Q: What is the target?

A: Proteasome assembly chaperone 3 from Auxenochlorella protothecoides. The binder is a nanobody.

Q: These are the starting sequences.

Target: MGDGPESFPVRSRSLKISIQSEPADVFVSRYTDRVLVVISQLASFGTVLSTQREQVLGRGSTFKVDTLLGDRANPMPELCARQLAQSAADAGCDLPLLICLGLRPSAATLAGMRELLDAVAQHNIW

Nanobody: EVQLVESGGGLVQAGGSLRLSCAASGRTLRIYDMGWFRQAPGKERTFVARINSSDGSTYYADSVKGRFTISRDNAKNTVYLQMNSLKPEDTAIYYCAAVAEYGDRLIVFYWGQGTQVTVSS

Predicted complex (target, then binder):
């Protein structure tokens, strides 16, 4: 928000959180057709993923997760992306996500994901 | 952090009922599927029931279908397991868990401490 003669709603947010005792920068930017989420402890893109809500006839919604860039053998990034999509949906965000996770190895673990997801919920970054 | 605390266990006669509760402290349970698992003496921990975080769908082990019902109350940050028509083979420590589905597996984010259920003949 600026102090000038004109102002308008902010559609992006930056903050710093801690994951496994290391800082992580979080950037969230909402666009017309999606939300960009960057969670970075390293100076690289790491794993890039997309999520998209799927309606399953007679069962309601779920999330399709696609790994666009990075190691597909590690399940932790895809699990993280799915839980981020669920967190966004719980907060009322119905847009697809584009997610960049530049995490240290210690954060790309179950313990790191617990901390990441707790922080996202606490700060309501959506 | 999420901590899960089960309650409601105890000794009950065969044919009886118990209701287990699992209260989370700290964070909301909304982003996690919630599940119940049990461990009979000398056995591995096995799946009992799960409730899906996205749509509230429920899933049960064949051995408990029709007798057990899982439900959740997001406002109270609590999940329940209603156990009816209890049998001696239901005797176990029951664990609440916060989980997520990955492929054909459940990944457990948090385990509860467990509550003992003993069903006498």

Where do they meet?

A: On a largely helical face of the target, with greasy residues such as L79 and L117 among charged ones such as D90, R114 and D118. All structures here are computed, and every verdict on binding comes from a prediction rather than a measurement. Numbering runs sequentially along each chain, with no antibody scheme. Mutations are always in the binder, and each variant is compared with its parent, the best design so far.

Q: How would binding shift with R30I and Y102N?

A: It is predicted to weaken sharply, with no reliable pose. In the parent, CDR1's R30 forms a salt bridge with target D90, and CDR3's Y102 rests on target P75. Isoleucine cannot pair charges and asparagine is smaller than tyrosine, but either could be responsible.

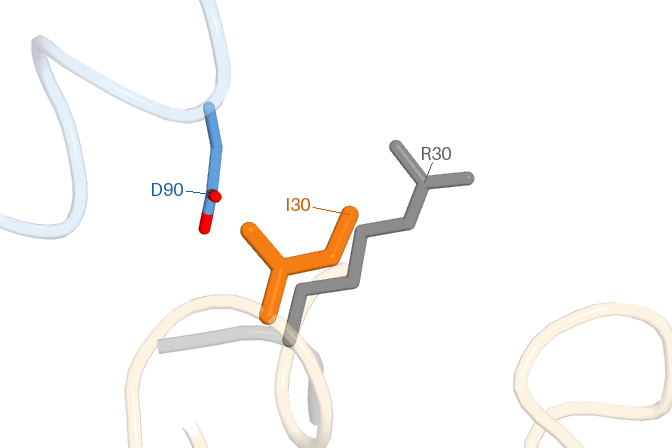
R30I beside target D90, with the old side chain gray, the new one orange and target residues blue. Dashes in these pictures mark polar contacts in a single prediction; some don't hold up in repeat predictions, and the text doesn't count them.

Q: Does a variant with R27I and I31F bind better or worse?

A: Far worse, the prediction says, and its placement is uncertain. In CDR1, R27 lies against target D118 and hydrogen-bonds to Q122, which isoleucine's side chain cannot do. I31 fits against target Q86 and S87, where a phenyl ring may be too bulky.

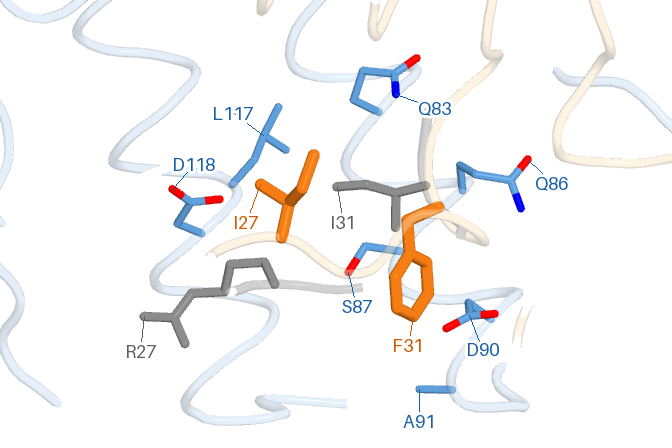
I31F and R27I overlaid on the parent's pose, near target Q86, S87 and D118.

Q: Are R27G, Y102N and Y110H likely to hurt the interaction?

A: Yes, badly: the model finds no dependable pose. Glycine removes R27's side chain, and position 102 loses its ring. Histidine may be too short to replace CDR3's Y110, which leans on target R114 and hydrogen-bonds to D118.

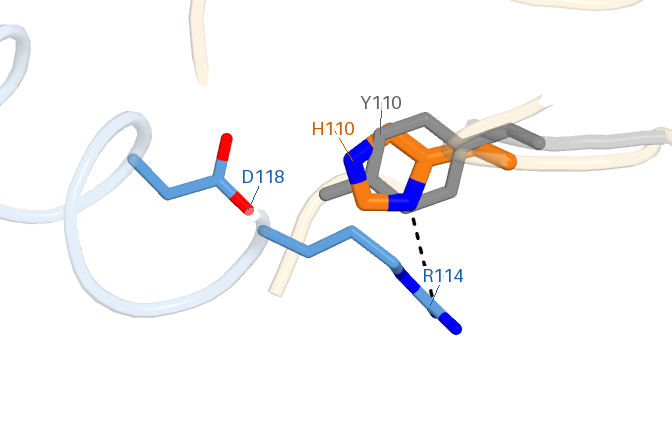
Y110H with target R114 and D118.

Q: Is the variant with R27H, I31V, Y102I and Y110W an improvement?

A: No, it is a large predicted step backward, without a settled pose. The substitutions look moderate, yet all alter contacts: histidine and valine shorten the reach toward target Q122 and Q86, isoleucine replaces the ring at P75, and tryptophan lacks the hydroxyl suited to D118.

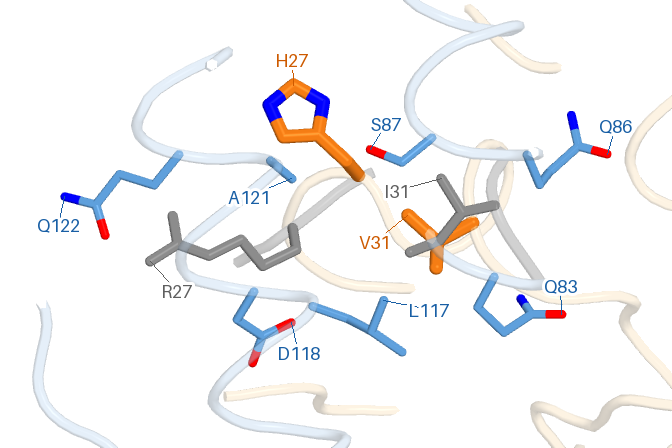
I31V and R27H overlaid on the parent's pose, near target Q86, S87, D118 and Q122.

Q: What would R27K, S54I, Y59F and F109E do to binding?

A: It would likely weaken greatly, as no convincing complex forms. CDR3's F109 nestles among target L79, L110, M113, R114 and L117, a mostly greasy patch where a carboxylate is probably costly. Lysine keeps R27's charge but changes its shape. In CDR2, S54I forfeits a hydrogen bond to target Q86, while binder Y59 only grazes target R59.

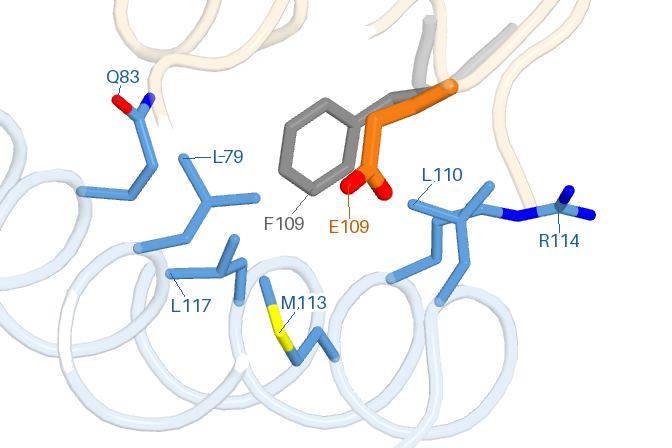
F109E overlaid on the parent's pose, among target L79, L110, M113, R114 and L117.

Q: Better or worse with I31W and Y59T?

A: Predicted binding drops steeply, and the pose is unreliable. Binder Y59 has little contact to lose, so suspicion falls on tryptophan crowding the spot where I31 meets target Q86 and S87 and bonds through its backbone to Q83. That remains an inference.

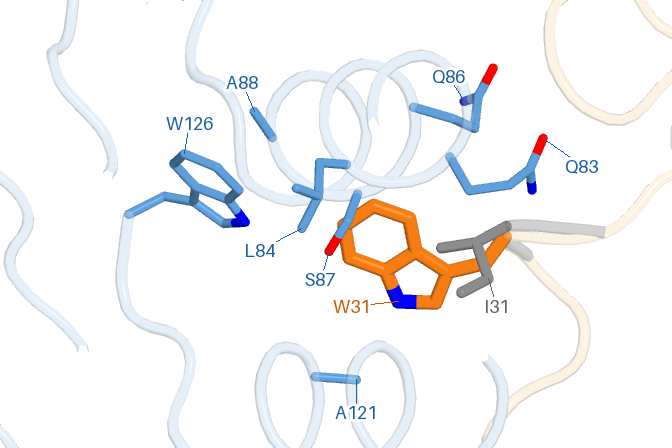
I31W overlaid on the parent's pose, near target Q83, Q86 and S87.

Q: Would T28I, N52R, Y102N and F109M harm the interaction?

A: No, they are predicted to help, and this variant becomes the parent. Flexible, nonpolar M109 keeps phenylalanine's contacts with target L79, L110, M113 and R114, including the backbone hydrogen bond to R114, though it loses L117. CDR2's R52 now brushes target R59, S61 and T62, and N102 lightly touches P75 and L79. Position 28 has no steady contact before or after.

Elsewhere, binder S54 trades target Q86 for the backbone of S61, binder Y32 and D55 gain contact with target Q83 and G60 respectively, and binder R27 stops resting on target Q122. No single mutation can take the credit, but Y102N is evidently tolerable in this company.

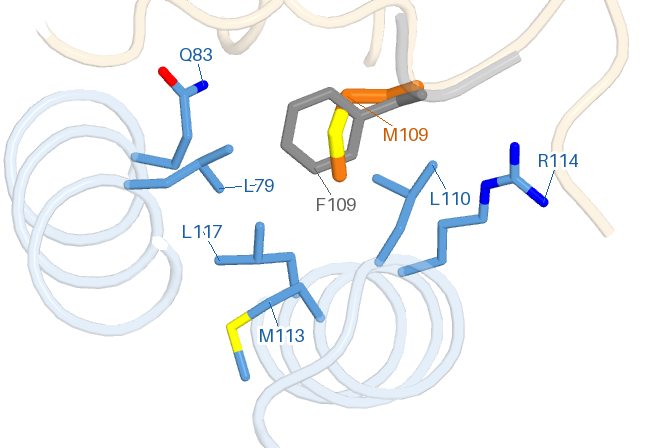
F109M among target L79, L110, M113, R114 and L117.

Q: Do Y32F, E101D and N102S improve on this parent?

A: No, the prediction is much worse. In CDR1, F32 keeps tyrosine's contacts with target Q83 and L117. In CDR3, D101 gains a backbone hydrogen bond to target R82, and S102 sits closer against P75. These contacts do not explain the drop.

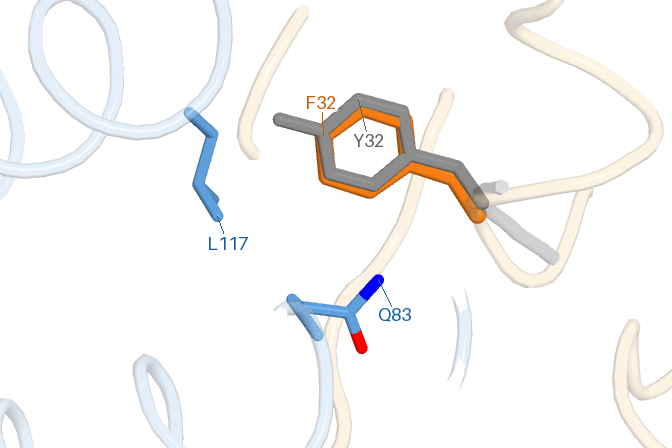
Y32F with target Q83 and L117.

Q: How would binding change with S53E, S54K and D55T?

A: It would probably strengthen, so these CDR2 mutations are carried forward. The pose shifts. K54 gives up serine's bonds to target R53 and S61 for a salt bridge with D90, and T55 leaves target G60 and S61. Binder E53, whose serine touched target Q86, sits unfavorably near the equally negative D90.

Meanwhile binder R27 gains a salt bridge with target D118 and contact with A121 and Q122. Binder I31 and Y32 lose their links to target Q83, and M109 loses its packing against target R114. The new charge pairs plausibly outweigh the losses.

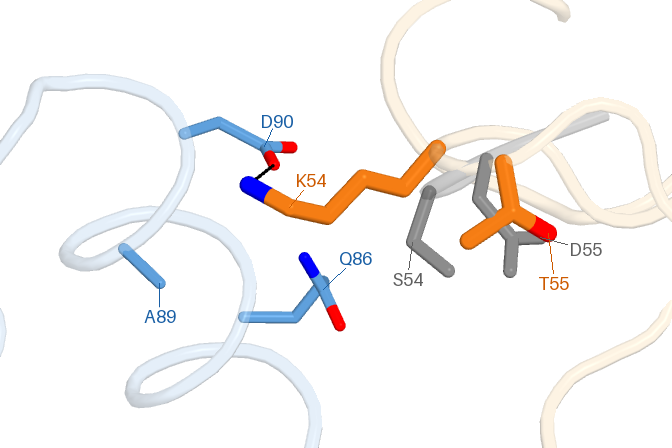
S54K and D55T near target Q86 and D90, with the old binder laid onto the new pose.

Q: Is binding better or worse with Y32F, E53R and M109Q?

A: Much worse, by prediction, with no trustworthy pose. Arginine should suit target D90 better than glutamate does. However, glutamine brings a polar amide to target L79, L110 and M113, and binder Y32, against target L117, loses its hydroxyl.

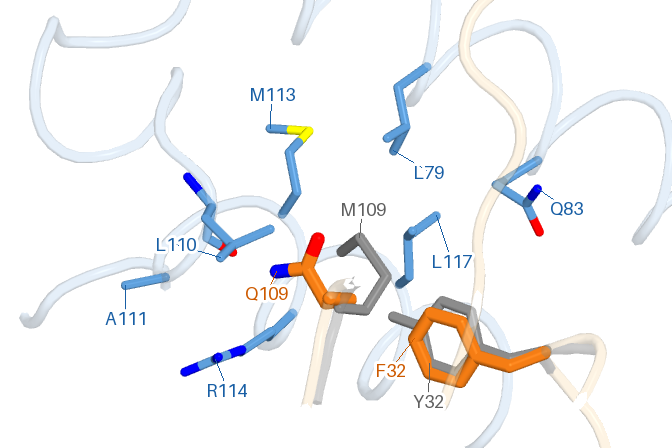
M109Q and Y32F overlaid on the parent's pose, near target L79, L110, M113 and L117.

Q: Are Y32L, R52K and E101D likely to hurt?

A: Yes, severely, and the model cannot place the binder with confidence. Leucine removes the ring that meets target L117. Binder R52 and E101 only skim the target, around R59, so shortening them looks mild, although they may help shape their loops.

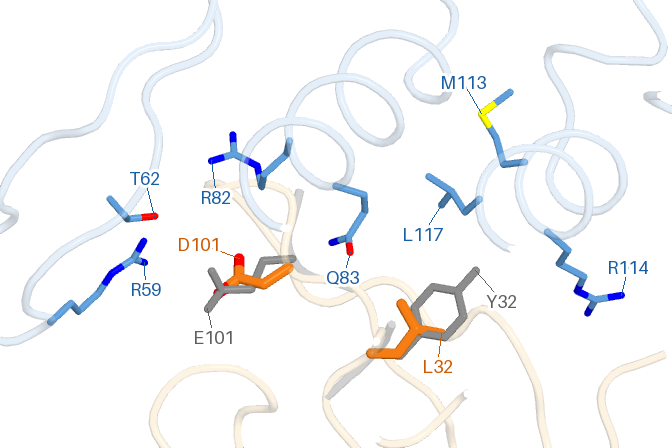
Y32L and E101D overlaid on the parent's pose, near target R59, R82, Q83 and L117.

Q: Would R27G with R52L be a step forward?

A: No, a large computed step back, with no stable placement. Glycine erases the salt bridge to target D118 and the contacts with A121 and Q122, which seems the likelier cost. Leucine also removes a charge, at a position that just reaches target R59.

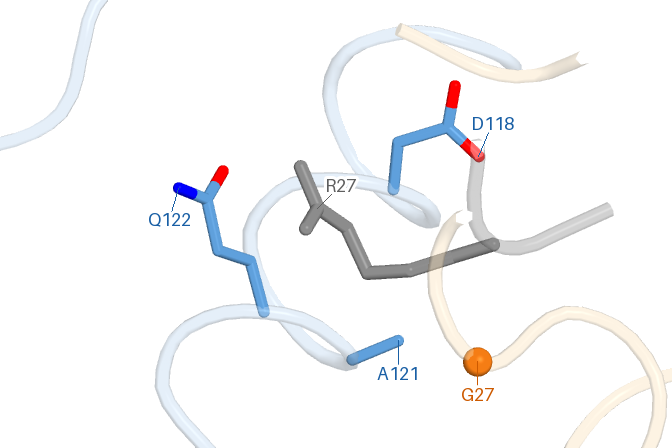
R27G with target D118, A121 and Q122.

Q: How would binding respond to E101R, V108L and Y110I?

A: It is expected to weaken greatly, and the pose is in doubt. E101R reverses a charge near target R59 and R82, inviting repulsion. Y110I removes the ring lying on target R114, while V108L enlarges a CDR3 residue at the fringe of target L110.

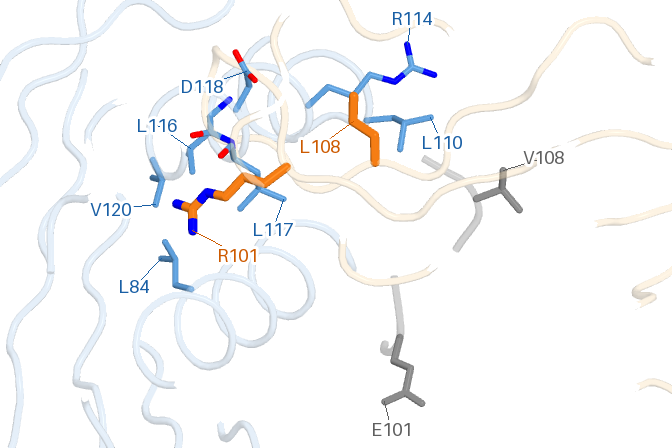
E101R and V108L overlaid on the parent's pose, near target L110, R114 and L117.

Q: Does a variant with E53R and T55D bind better or worse?

A: Better; predicted binding improves, and this is the new parent. Binder R53 replaces the repulsion at target D90 with a salt bridge, taking over from K54, which now hydrogen-bonds to the backbone of target S61. Binder R52 bonds to the backbone of target R59, and binder R27 settles against target D118. Position 55 has no steady contact either way, so the charge reversal is the likelier cause, though it is not tested alone.

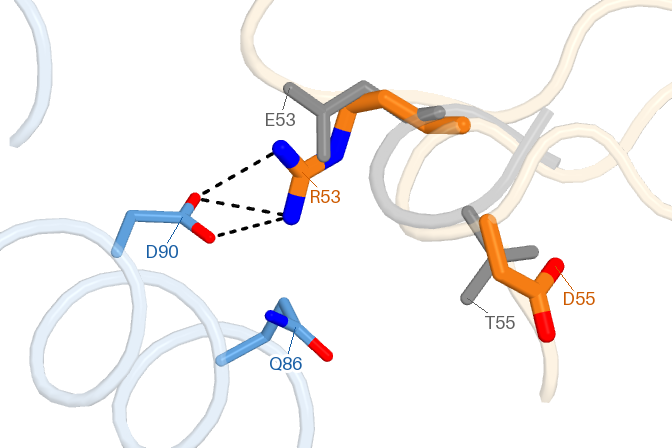
E53R and T55D near target Q86 and D90.

Q: Would Y32F and V108I damage the interaction?

A: Yes, heavily, according to the model. F32 touches target Q83 instead of L117, and binder R27 loses its packing against target D118. Position 108 still only brushes target L110. Every variant carrying Y32F fares badly, hinting that the hydroxyl matters, but other mutations always accompany it.

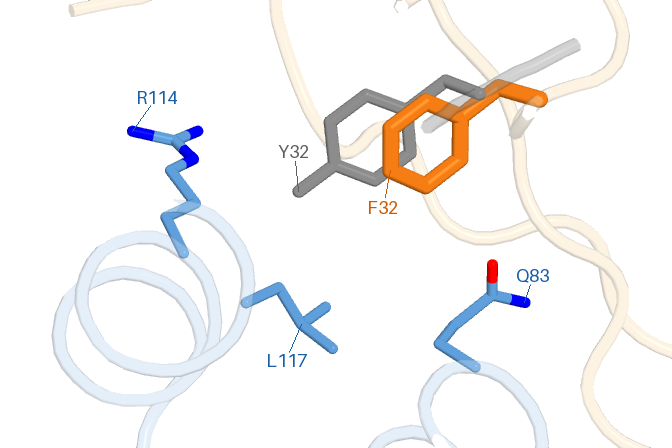
Y32F with target Q83, R114 and L117.

Q: Are N102F and G103K an improvement?

A: No, a predicted step backward, though a smaller one. In CDR3, F102 lies against target P75, E78 and L79, and K103 forms a salt bridge with E78. The price is N102's hydrogen bonds to target R82 and the backbone of P75, plus G103's backbone bond to target R59. Those bonds appear to be worth more.

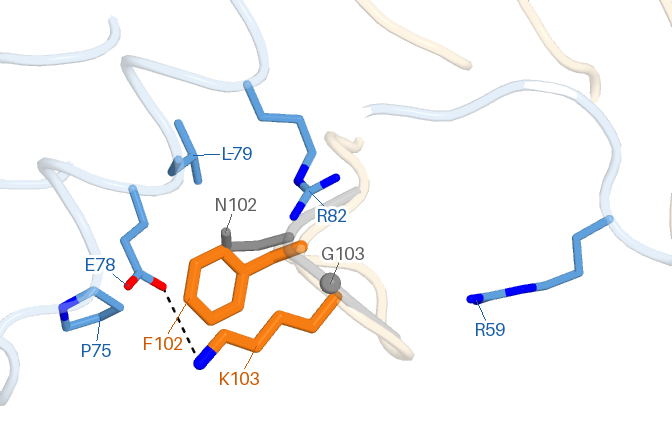
N102F and G103K with target R59, P75, E78, L79 and R82.

Q: How would binding shift with I31S, R53S and M109F?

A: It would likely fall a long way, with no credible pose. The serines remove I31's nonpolar contact with target A121 and binder R53's salt bridge with target D90. Phenylalanine fits the greasy patch in the starting design, so M109F is not clearly at fault.

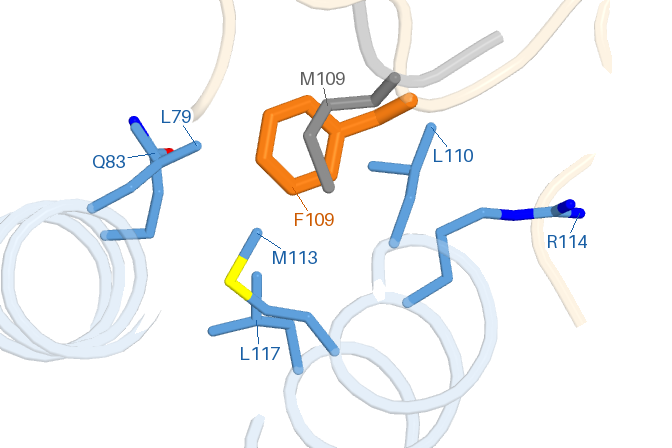
M109F among target L79, L110, M113, R114 and L117.

Q: Better or worse with N102D, I107Y and Y110T?

A: Far worse in the prediction, and the binder's position is unresolved. Aspartate cannot donate asparagine's hydrogen bond to the backbone of target P75, and it brings a negative charge near E78. Tyrosine adds bulk where CDR3's I107 grazes target M76, L79 and L110, and threonine removes the ring against target R114.

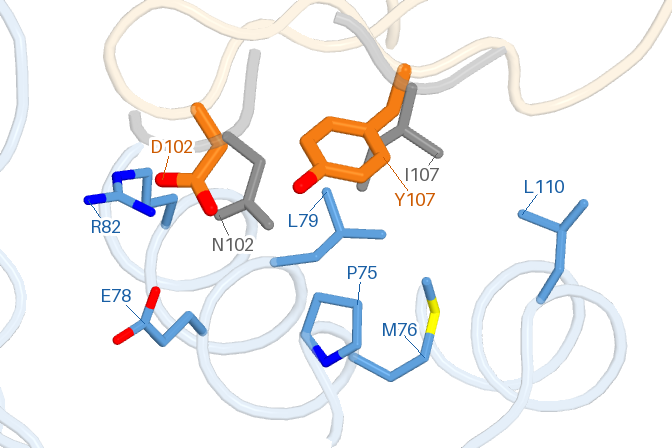
N102D and I107Y overlaid on the parent's pose, near target P75, M76, E78, L79 and R82.

Q: Which design comes out best?

A: The one that adds E53R and T55D to its parent. Relative to the start it carries T28I, N52R, S53R, S54K, Y102N and F109M. Its predicted binding is far better, and its modelled interface is confident.

Its sequence: EVQLVESGGGLVQAGGSLRLSCAASGRILRIYDMGWFRQAPGKERTFVARIRRKDGSTYYADSVKGRFTISRDNAKNTVYLQMNSLKPEDTAIYYCAAVAENGDRLIVMYWGQGTQVTVSS

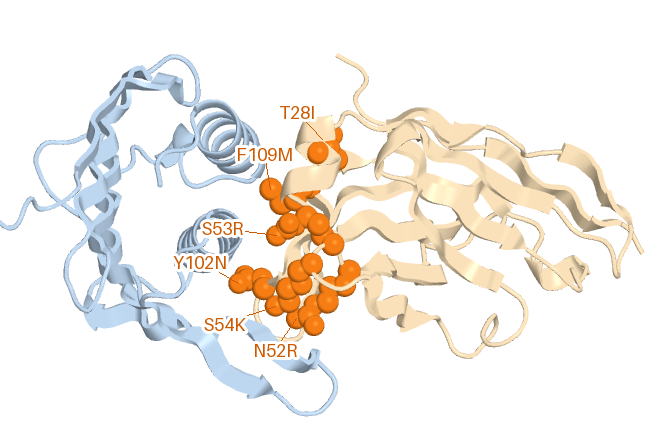
The final complex, with the target pale blue, the binder pale orange and side chains that differ from the start as orange spheres.

Q: What does this target want from a binder?

A: The predictions favor a nonpolar side chain, such as methionine, at binder position 109, against target L79, L110 and M113. They favor arginines at binder positions 27 and 53, paired with target D118 and D90. Binder I31, Y32 and Y110 cover target A121, L117 and R114 respectively.

Hydrogen bonds complete the modelled interface: binder N102 to target P75 and R82, and binder R52, K54 and G103 to the strand around target R59 and S61. K54 does sit close to the like-charged target R53, a possible weakness.

The predictions discourage polar or charged residues at 109, an acid facing target D90, trading the hydrogen bonds at 102 and 103 for bulk, and replacing binder R27, I31, Y32 or Y110, even conservatively. Because every variant combines mutations, each preference is an inference.